# Designing a minibinder against a YbaK domain

An aspartate juts from a helix of this YbaK/aminoacyl-tRNA synthetase-associated domain-containing protein from the Terrabacteria group, placing a negative charge beside hydrophobic side chains and the edge of a beta strand. Our starting design, an 87-residue minibinder, is modelled against that site. All structures here are computed, and any effect on binding is a prediction rather than a measurement.

Target: MDKLALLEWLDQEGISYELVEHPVVETMEALNQVEQRYPGYQAKNLFVRDDKKQRYLLITVMEDQTVDMKKLRRELETRRLSFASADDLAQILKLTPGSVTPFGLLNDQEHRVEFVLDQDYLAGEQVLGIHPNHNDATVWINTNDLLTLLDQHGTTIHVLDFDAVNSAE

Starting binder: QRARDLRRLRAAAERARRRFFPDDGDPRLRISPRVRLRDGLFRIYIKRSEGGRRFRLTLSVPDTDAEAAIARIEAAFEALRRIRRAR

Computed backbone of the complex, before any changes:
């Protein structure tokens, strides 16, 4: 499912979202120069896997949140974690490195990737800004709607308190 | 004392489970709350399994604030019910 197909699918499902189109952005720094419909709610996305490639995680956190791989490994009881390759991203999620987004999980037909979400997205505005499978736009979507989509797709979902995870010894 | 608070949280988690997910006889729906005390935190794990679908919510609250932990447990079960019922 590419950008256009994703947006059409969201419309067909009756899901509310706001679309902001912009020049292609490849970094969080560049993304922060684009119009921020909900400041602070732009997502930072990481695609990681364990050292045996048995578990893949897509991690979505607030842009200013820290992801400590060692503490996350302990919290989720995984093996050692590292960034997944561009080939893994293309094959499993049909995405490029500049376009990592939870919407790519809808392309994971074998449910190989677990979704890990910062619990702070369930508070405040309860929205996230994420790419619609291409980094020339940002979709602003309600957190619970995204979680419902992914749950219905069959994705394993973890909602974590990253401040607590990062503070653990 | 923390052992007493831990028992209170476990009871609250079971009450919230019954309130938000009353037994309707569906054998494939499993809600498993767990509460642990570790590193000065109440760690609250709520796992929902329904057929092949899995949802896990993890909360942490300072072990000095059992009332906040109870409130967070109830809010978490409410959120899980909303997500399940959306379709």
């Amino acid at each position: 499912m590419d950008k256009l197909a994703l947006l059409e699918w969201l419309d067909q499902e009756g899901i509310s979202y706001e679309l902001v189109e912009h020049p292609v952005v490849e970094t969080m720094e560049a993304l922060n120069q684009v119009e921020q419909r909900y400041p602070g709610y732009q997502a930072k996305n990481l695609f990681v896997r364990d050292d045996k490639k048995q578990r893949y995680l897509l991690i979505t956190v607030m842009e200013d949140q820290t992801v400590d791989m060692k503490k996350l490994r302990r919290e989720l009881e995984t093996r050692r974690l590292s960034f997944a390759s561009a080939d893994d991203l293309a094959q499993i999620l049909k995405l490029t490195p500049g376009s990592v987004t939870p919407f790519g999980l809808l392309n994971d037909q074998e449910h190989r990737v677990e979704f890990v979400l910062d619990q702070d997205y369930l508070a405040g505005e309860q929205v996230l800004g994420i790419h619609p499978n291409h980094n020339d736009a940002t979709v602003w979507i309600n957190t619970n709607d995204l979680l419902t989509l992914l749950d219905q797709h069959g994705t394993t979902i973890h909602v974590l308190d990253f401040d607590a995870v990062n503070s653990a010894e | 004392q923390r052992a007493r608070d831990l028992r209170r949280l476990r009871a609250a988690a079971e009450r919230a489970r019954r309130r938000f997910f009353p037994d309707d006889g569906d054998p494939r729906l499993r809600i498993s709350p767990r509460v642990r005390l570790r590193d000065g935190l109440f760690r609250i794990y709520i796992k929902r399994s329904e057929g092949g679908r899995r949802f896990r919510l993890t909360l942490s609250v300072p072990d000095t604030d059992a009332e906040a932990a109870i409130a967070r447990i109830e809010a978490a079960f409410e959120a899980l019910r909303r997500i399940r019922r959306a379709r």

The aspartate is the target's D151, which forms salt bridges with binder residues R48 and R53. The binder's third strand pairs with the backbone of target I157 and V159, while its second helix lies against target L147 and T148.

## Step 1: Q1S + L41Y + R56N

With these changes, the model finds the binder far more likely to bind. Neither S1 nor Y41 holds a steady contact. On the third strand, N56 keeps arginine's backbone pairing and adds a hydrogen bond to target H158, a suitable partner for a short amide. Binder I83 also gains packing on target N144. No single change can take the credit, and all three go into the best design so far.

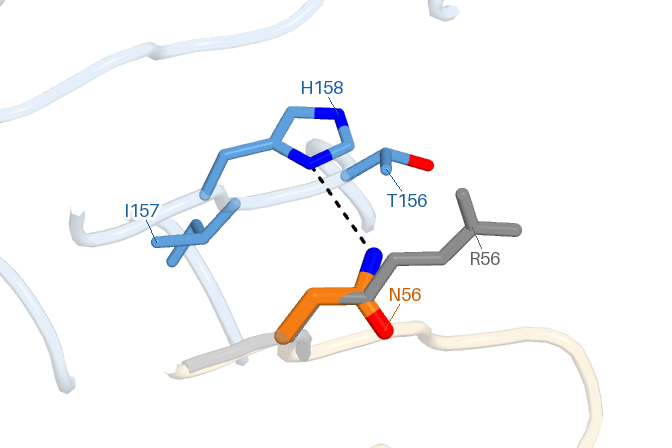
R56N near target T156, I157 and H158, with the old side chain gray, the new one orange and target residues blue. Here and below, any dashes link polar atoms that lie close in one sampled model; some don't hold up in repeat predictions, and the text doesn't count them.

## Step 2: F55I

F55I leaves the predicted chance of binding about the same. The binder's phenylalanine covers target L147, I157 and V159, whereas isoleucine packs on I157 and D151. A smaller hydrophobic side chain apparently serves here too, but F55 stays.

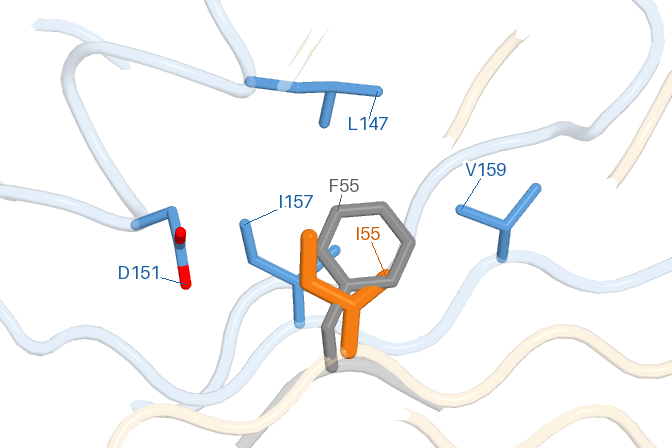
F55I with target L147, D151, I157 and V159.

## Step 3: R43V + R53Y

This pair is far less likely to bind, by the model, which finds no convincing placement for it. Both binder arginines had salt bridges, R43 with target E75 and R53 with D151. Losing positive charge opposite these acids is a plausible cause, though this step cannot separate the two changes.

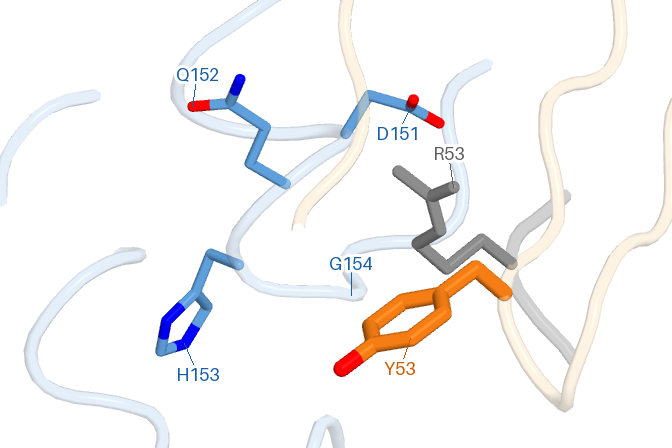
R53Y with target D151, Q152, H153 and G154.

## Step 4: F55Y + L57M + R82K

The model rates this variant less likely to bind. Y55 keeps the ring's hydrophobic partners, but M57 only grazes target V159, where leucine packed. K82 loses a faint contact with target N144, and binder I83 loses a backbone hydrogen bond to T148. Looser packing or a hydroxyl in greasy surroundings could be responsible.

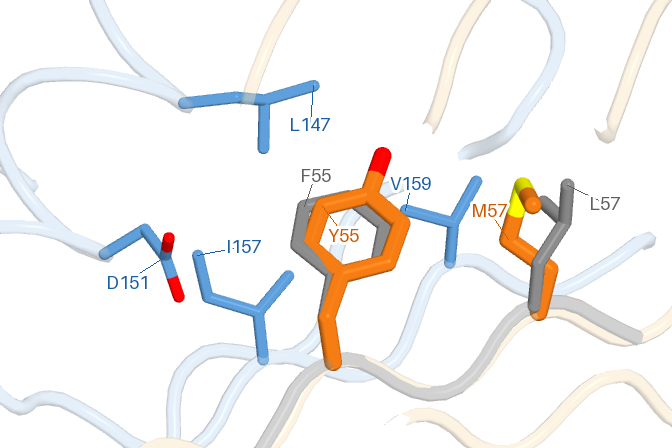
F55Y and L57M with target L147, D151, I157 and V159.

## Step 5: T58A + I83N

Binding becomes far less likely in the prediction. A58 still pairs with the backbone of target V159 and adds D161. On the binder's helix, N83 hydrogen-bonds to target T148 but gives up isoleucine's packing on N144, L147 and T148. That lost cover is the more obvious suspect, although T58A may contribute.

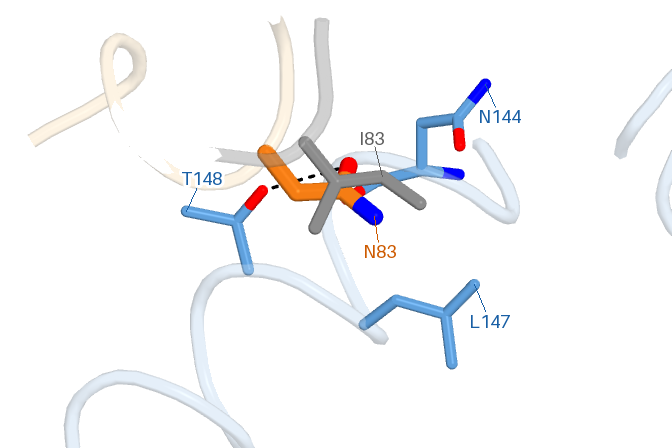
I83N with target N144, L147 and T148.

## Step 6: R54M + S60R

These changes make the design far less likely to bind, by the model. M54 keeps the backbone bond to target I157 and packs on T156. R60 forms a salt bridge with target D161, which serine hardly reached. On paper these are gains, so the contacts do not explain the result.

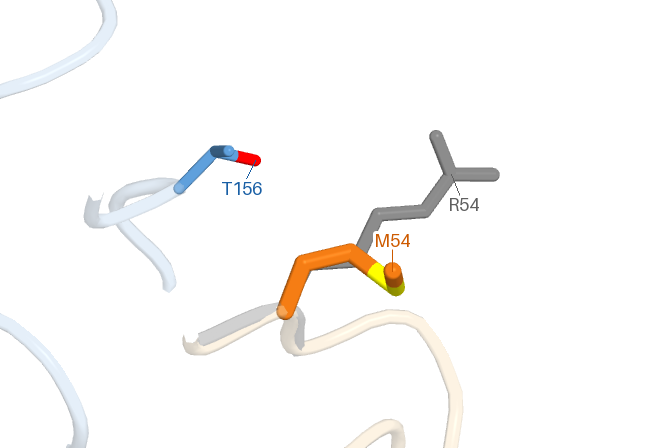
R54M with target T156.

## Step 7: A86H

The model sees no real difference in the likelihood of binding. Near the end of the binder's helix, alanine packs on target T148, while histidine merely brushes Q152. The alanine contact seems dispensable, but with nothing gained, A86 remains.

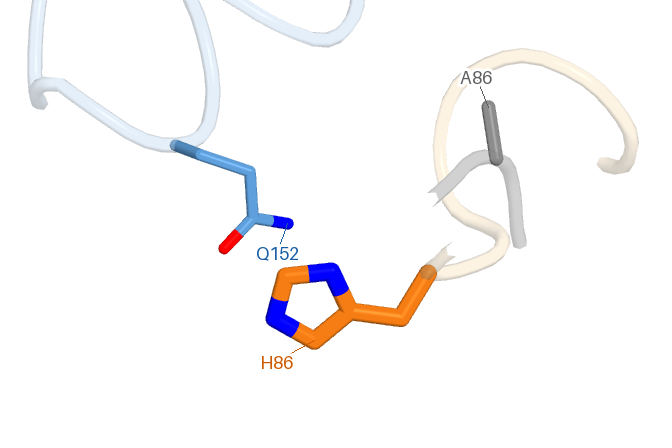
A86H near target Q152, with the old binder laid onto the new pose.

## Step 8: R38M + N56G

By the model, this binder is far less likely to bind. M38 removes a positive charge from beside target R74, which ought to ease repulsion. G56 keeps the backbone pairing but has no side chain for target H158. Glycine's flexibility may also unsettle the strand, though it is not tested alone.

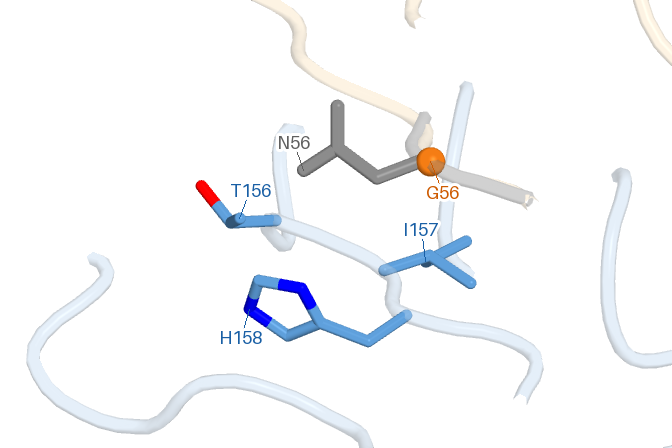
N56G with target T156, I157 and H158.

## Step 9: R38E + R48Q + A86N

Together these leave the design far less likely to bind, and the model cannot place it reliably. E38 could in principle attract target R74, but neutral Q48 cannot replace arginine's salt bridge to D151. N86 puts a polar group where alanine met target T148. Any of them could contribute.

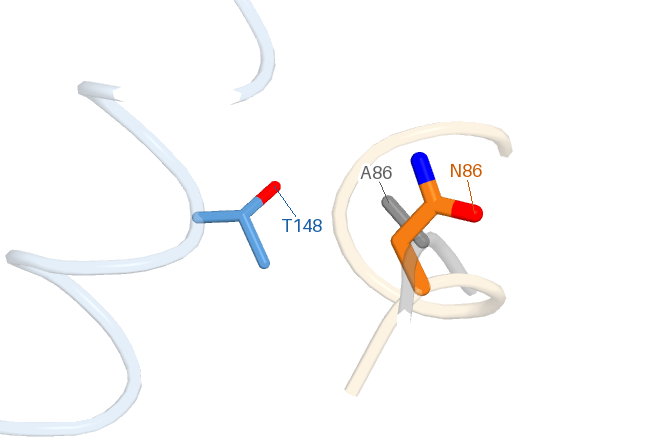
A86N with target T148.

## Step 10: R53A + F55A

The double alanine variant is predicted to be far less likely to bind, with no dependable pose. It removes both the binder's R53 charge beside target D151 and the ring over L147, I157 and V159. Methyl groups probably cannot do either job.

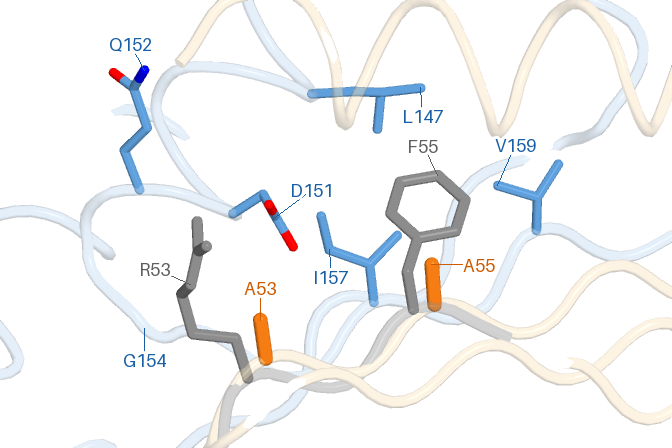
F55A and R53A with target L147, D151, Q152, G154, I157 and V159.

## Step 11: L57F

With L57F, the modelled chance of binding hardly moves. The larger ring keeps target V159 and reaches L122. Meanwhile, binder N56 loses its contacts with H158, and I83 trades N144 for D151. Gains and losses may cancel, and L57 is retained.

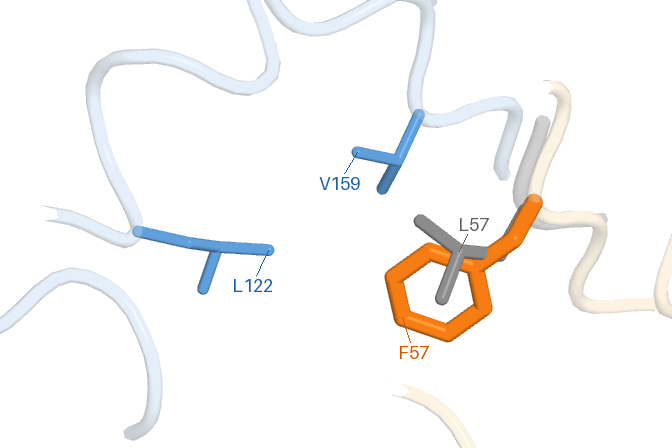
L57F with target L122 and V159.

## Step 12: F55T + R82H

This combination comes out far less likely to bind in the model. Of the ring's partners on the target, T55 keeps only I157. H82 packs on target N144, but binder I83 loses that contact and A86 loses T148. Threonine may be too small and polar for the patch, though the effect is shared with R82H.

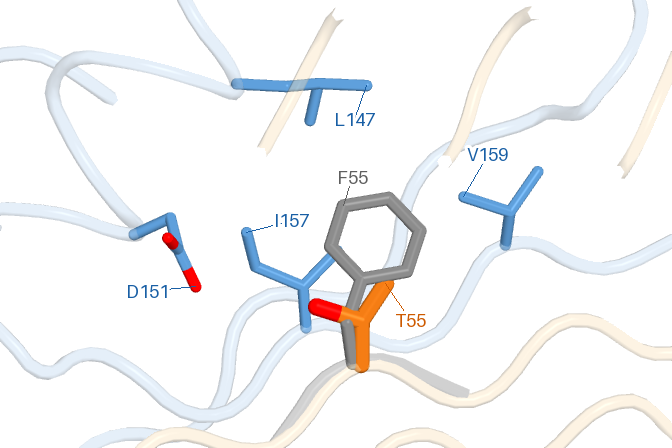
F55T with target L147, D151, I157 and V159.

## Step 13: F55Q

F55Q alone makes the design far less likely to bind, and the model settles on no trustworthy pose. Glutamine offers a polar amide to target L147, I157 and V159. Since isoleucine was tolerated, the need seems to be hydrophobic bulk, with or without a ring.

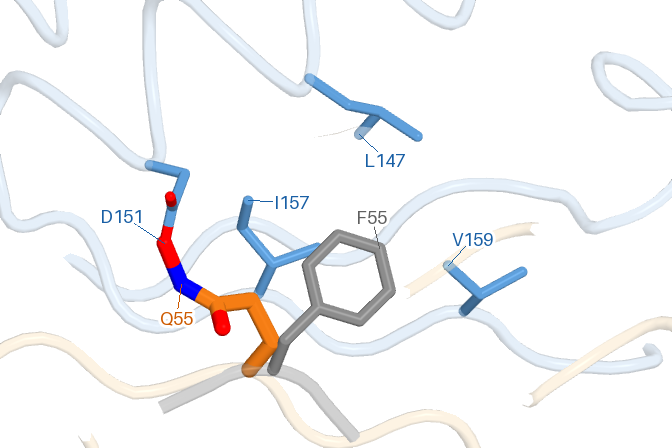
F55Q with target L147, D151, I157 and V159.

## Step 14: S60V + I83V

The two valines make binding less likely, by the model. V60 packs on target A164, and binder R72 gains a salt bridge with D161. However, the shorter V83 keeps its packing only on target L147, losing N144 and T148, and N56 loses its hydrogen bond to H158. Those losses may outweigh the additions.

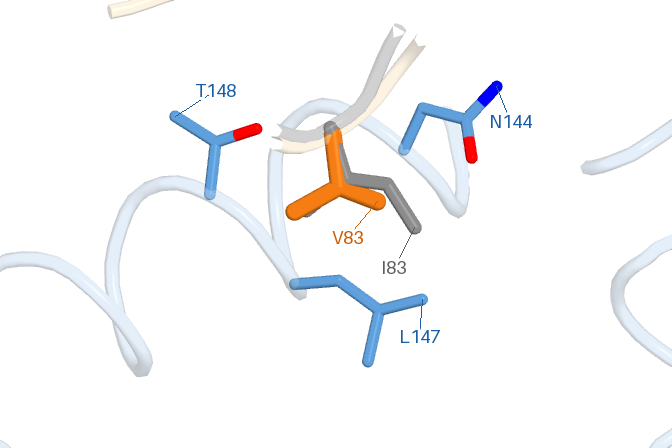
I83V with target N144, L147 and T148.

## Step 15: R53Y

On its own, R53Y is far less likely to bind, by the model, and has no reliable pose. Arginine packed on target G154 and paired its charge with D151, which neutral tyrosine cannot do. This change is enough to account for step 3, leaving the effect of R43V unknown.

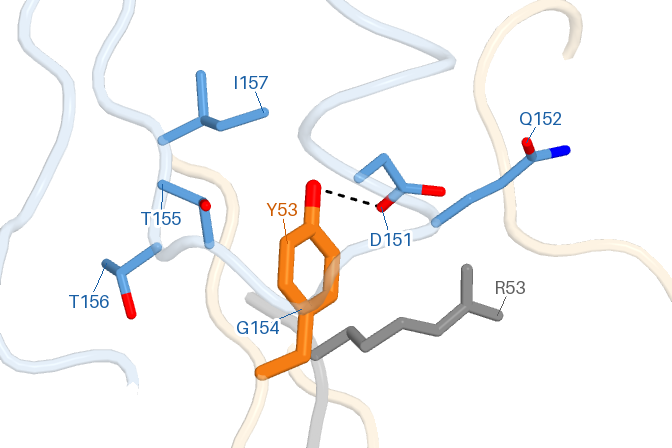
R53Y with target D151, Q152, G154, T155, T156 and I157.

## Step 16: A79L

The model judges A79L more likely to bind. Alanine on the binder's second helix made no lasting contact, while leucine reaches target L122 and N144. Binder I83 shifts from N144 and L147 toward D151, and N56 stops packing on H158. The new hydrophobic contact probably outweighs those losses, and L79 joins the best design so far.

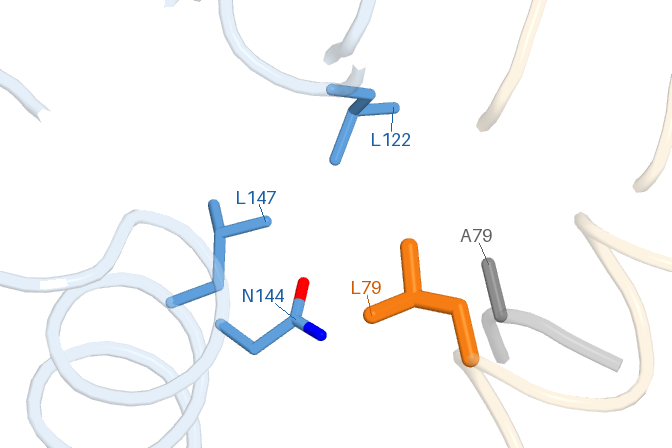
A79L with target L122, N144 and L147.

## Step 17: F55Y + L79K

Here the prediction is a design far less likely to bind. Y55 again preserves the ring's contacts, but K79 loses target N144 and scarcely meets L122. A charged side chain seems a poor match for that leucine, although tyrosine, also present in step 4, may share the blame.

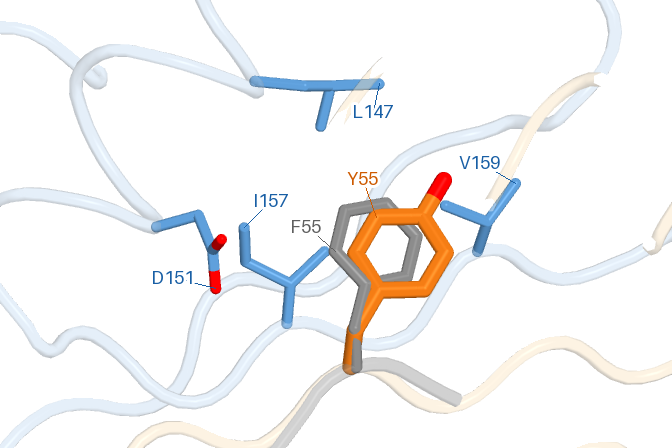
F55Y with target L147, D151, I157 and V159.

## Step 18: R43K + L57I

This pair is more likely to bind, by the model, and both changes are kept. In the best design so far, R43 only skims target A164, whereas K43 restores the starting salt bridge with E75. I57 still packs on V159, and its branched shape suits a strand.

Elsewhere, binder D39 pairs with target R74 and Y41 packs on A164. R38 sits near R74's like charge, and a few packing contacts go, including L79's with N144. The salt bridges may explain the gain, but neither change is tested alone.

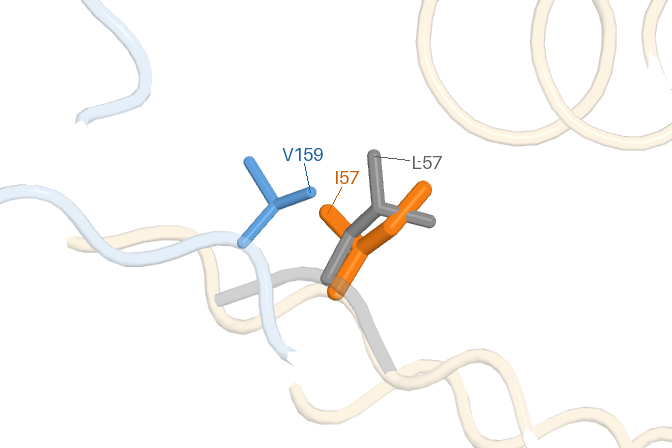
L57I with target V159.

## The resulting design

The best design overall carries Q1S + L41Y + R43K + R56N + L57I + A79L. The model is confident in its interface and finds it far more likely to bind than the starting design.

Final binder: SRARDLRRLRAAAERARRRFFPDDGDPRLRISPRVRLRDGYFKIYIKRSEGGRRFNITLSVPDTDAEAAIARIEAAFELLRRIRRAR

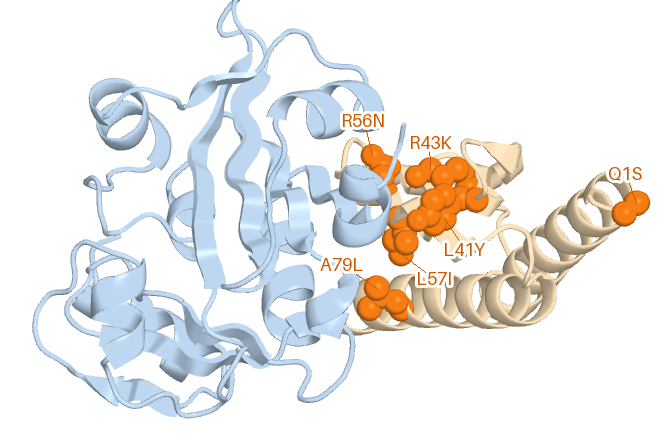
The final complex, with the target pale blue, the binder pale orange and side chains that differ from the start as orange spheres.

## What this target wants

The predictions favor a binder strand whose positions 54, 56 and 58 pair with the backbone of target I157 and V159. Asparagine fits at 56, though its hydrogen bond to H158 does not persist.

They also favor hydrophobic cover alongside that strand. Binder position 55 takes phenylalanine or isoleucine, and 57 accommodates leucine, isoleucine or phenylalanine against target V159. On the binder's helix, L79 reaches target L122, while I83 covers L147 and T148.

Around this core, the favored design offers complementary charges: R48, R53 and R87 at target D151, K43 at E75, and D39 at R74. The evidence is most direct for R53.

The clearest changes to avoid are glutamine at 55 and tyrosine at 53. Glycine at 56, lysine at 79 and smaller or polar residues at 83 also look unfavorable, though each comes with other changes. Added contacts alone, even a salt bridge to target D161, do not guarantee better predicted binding.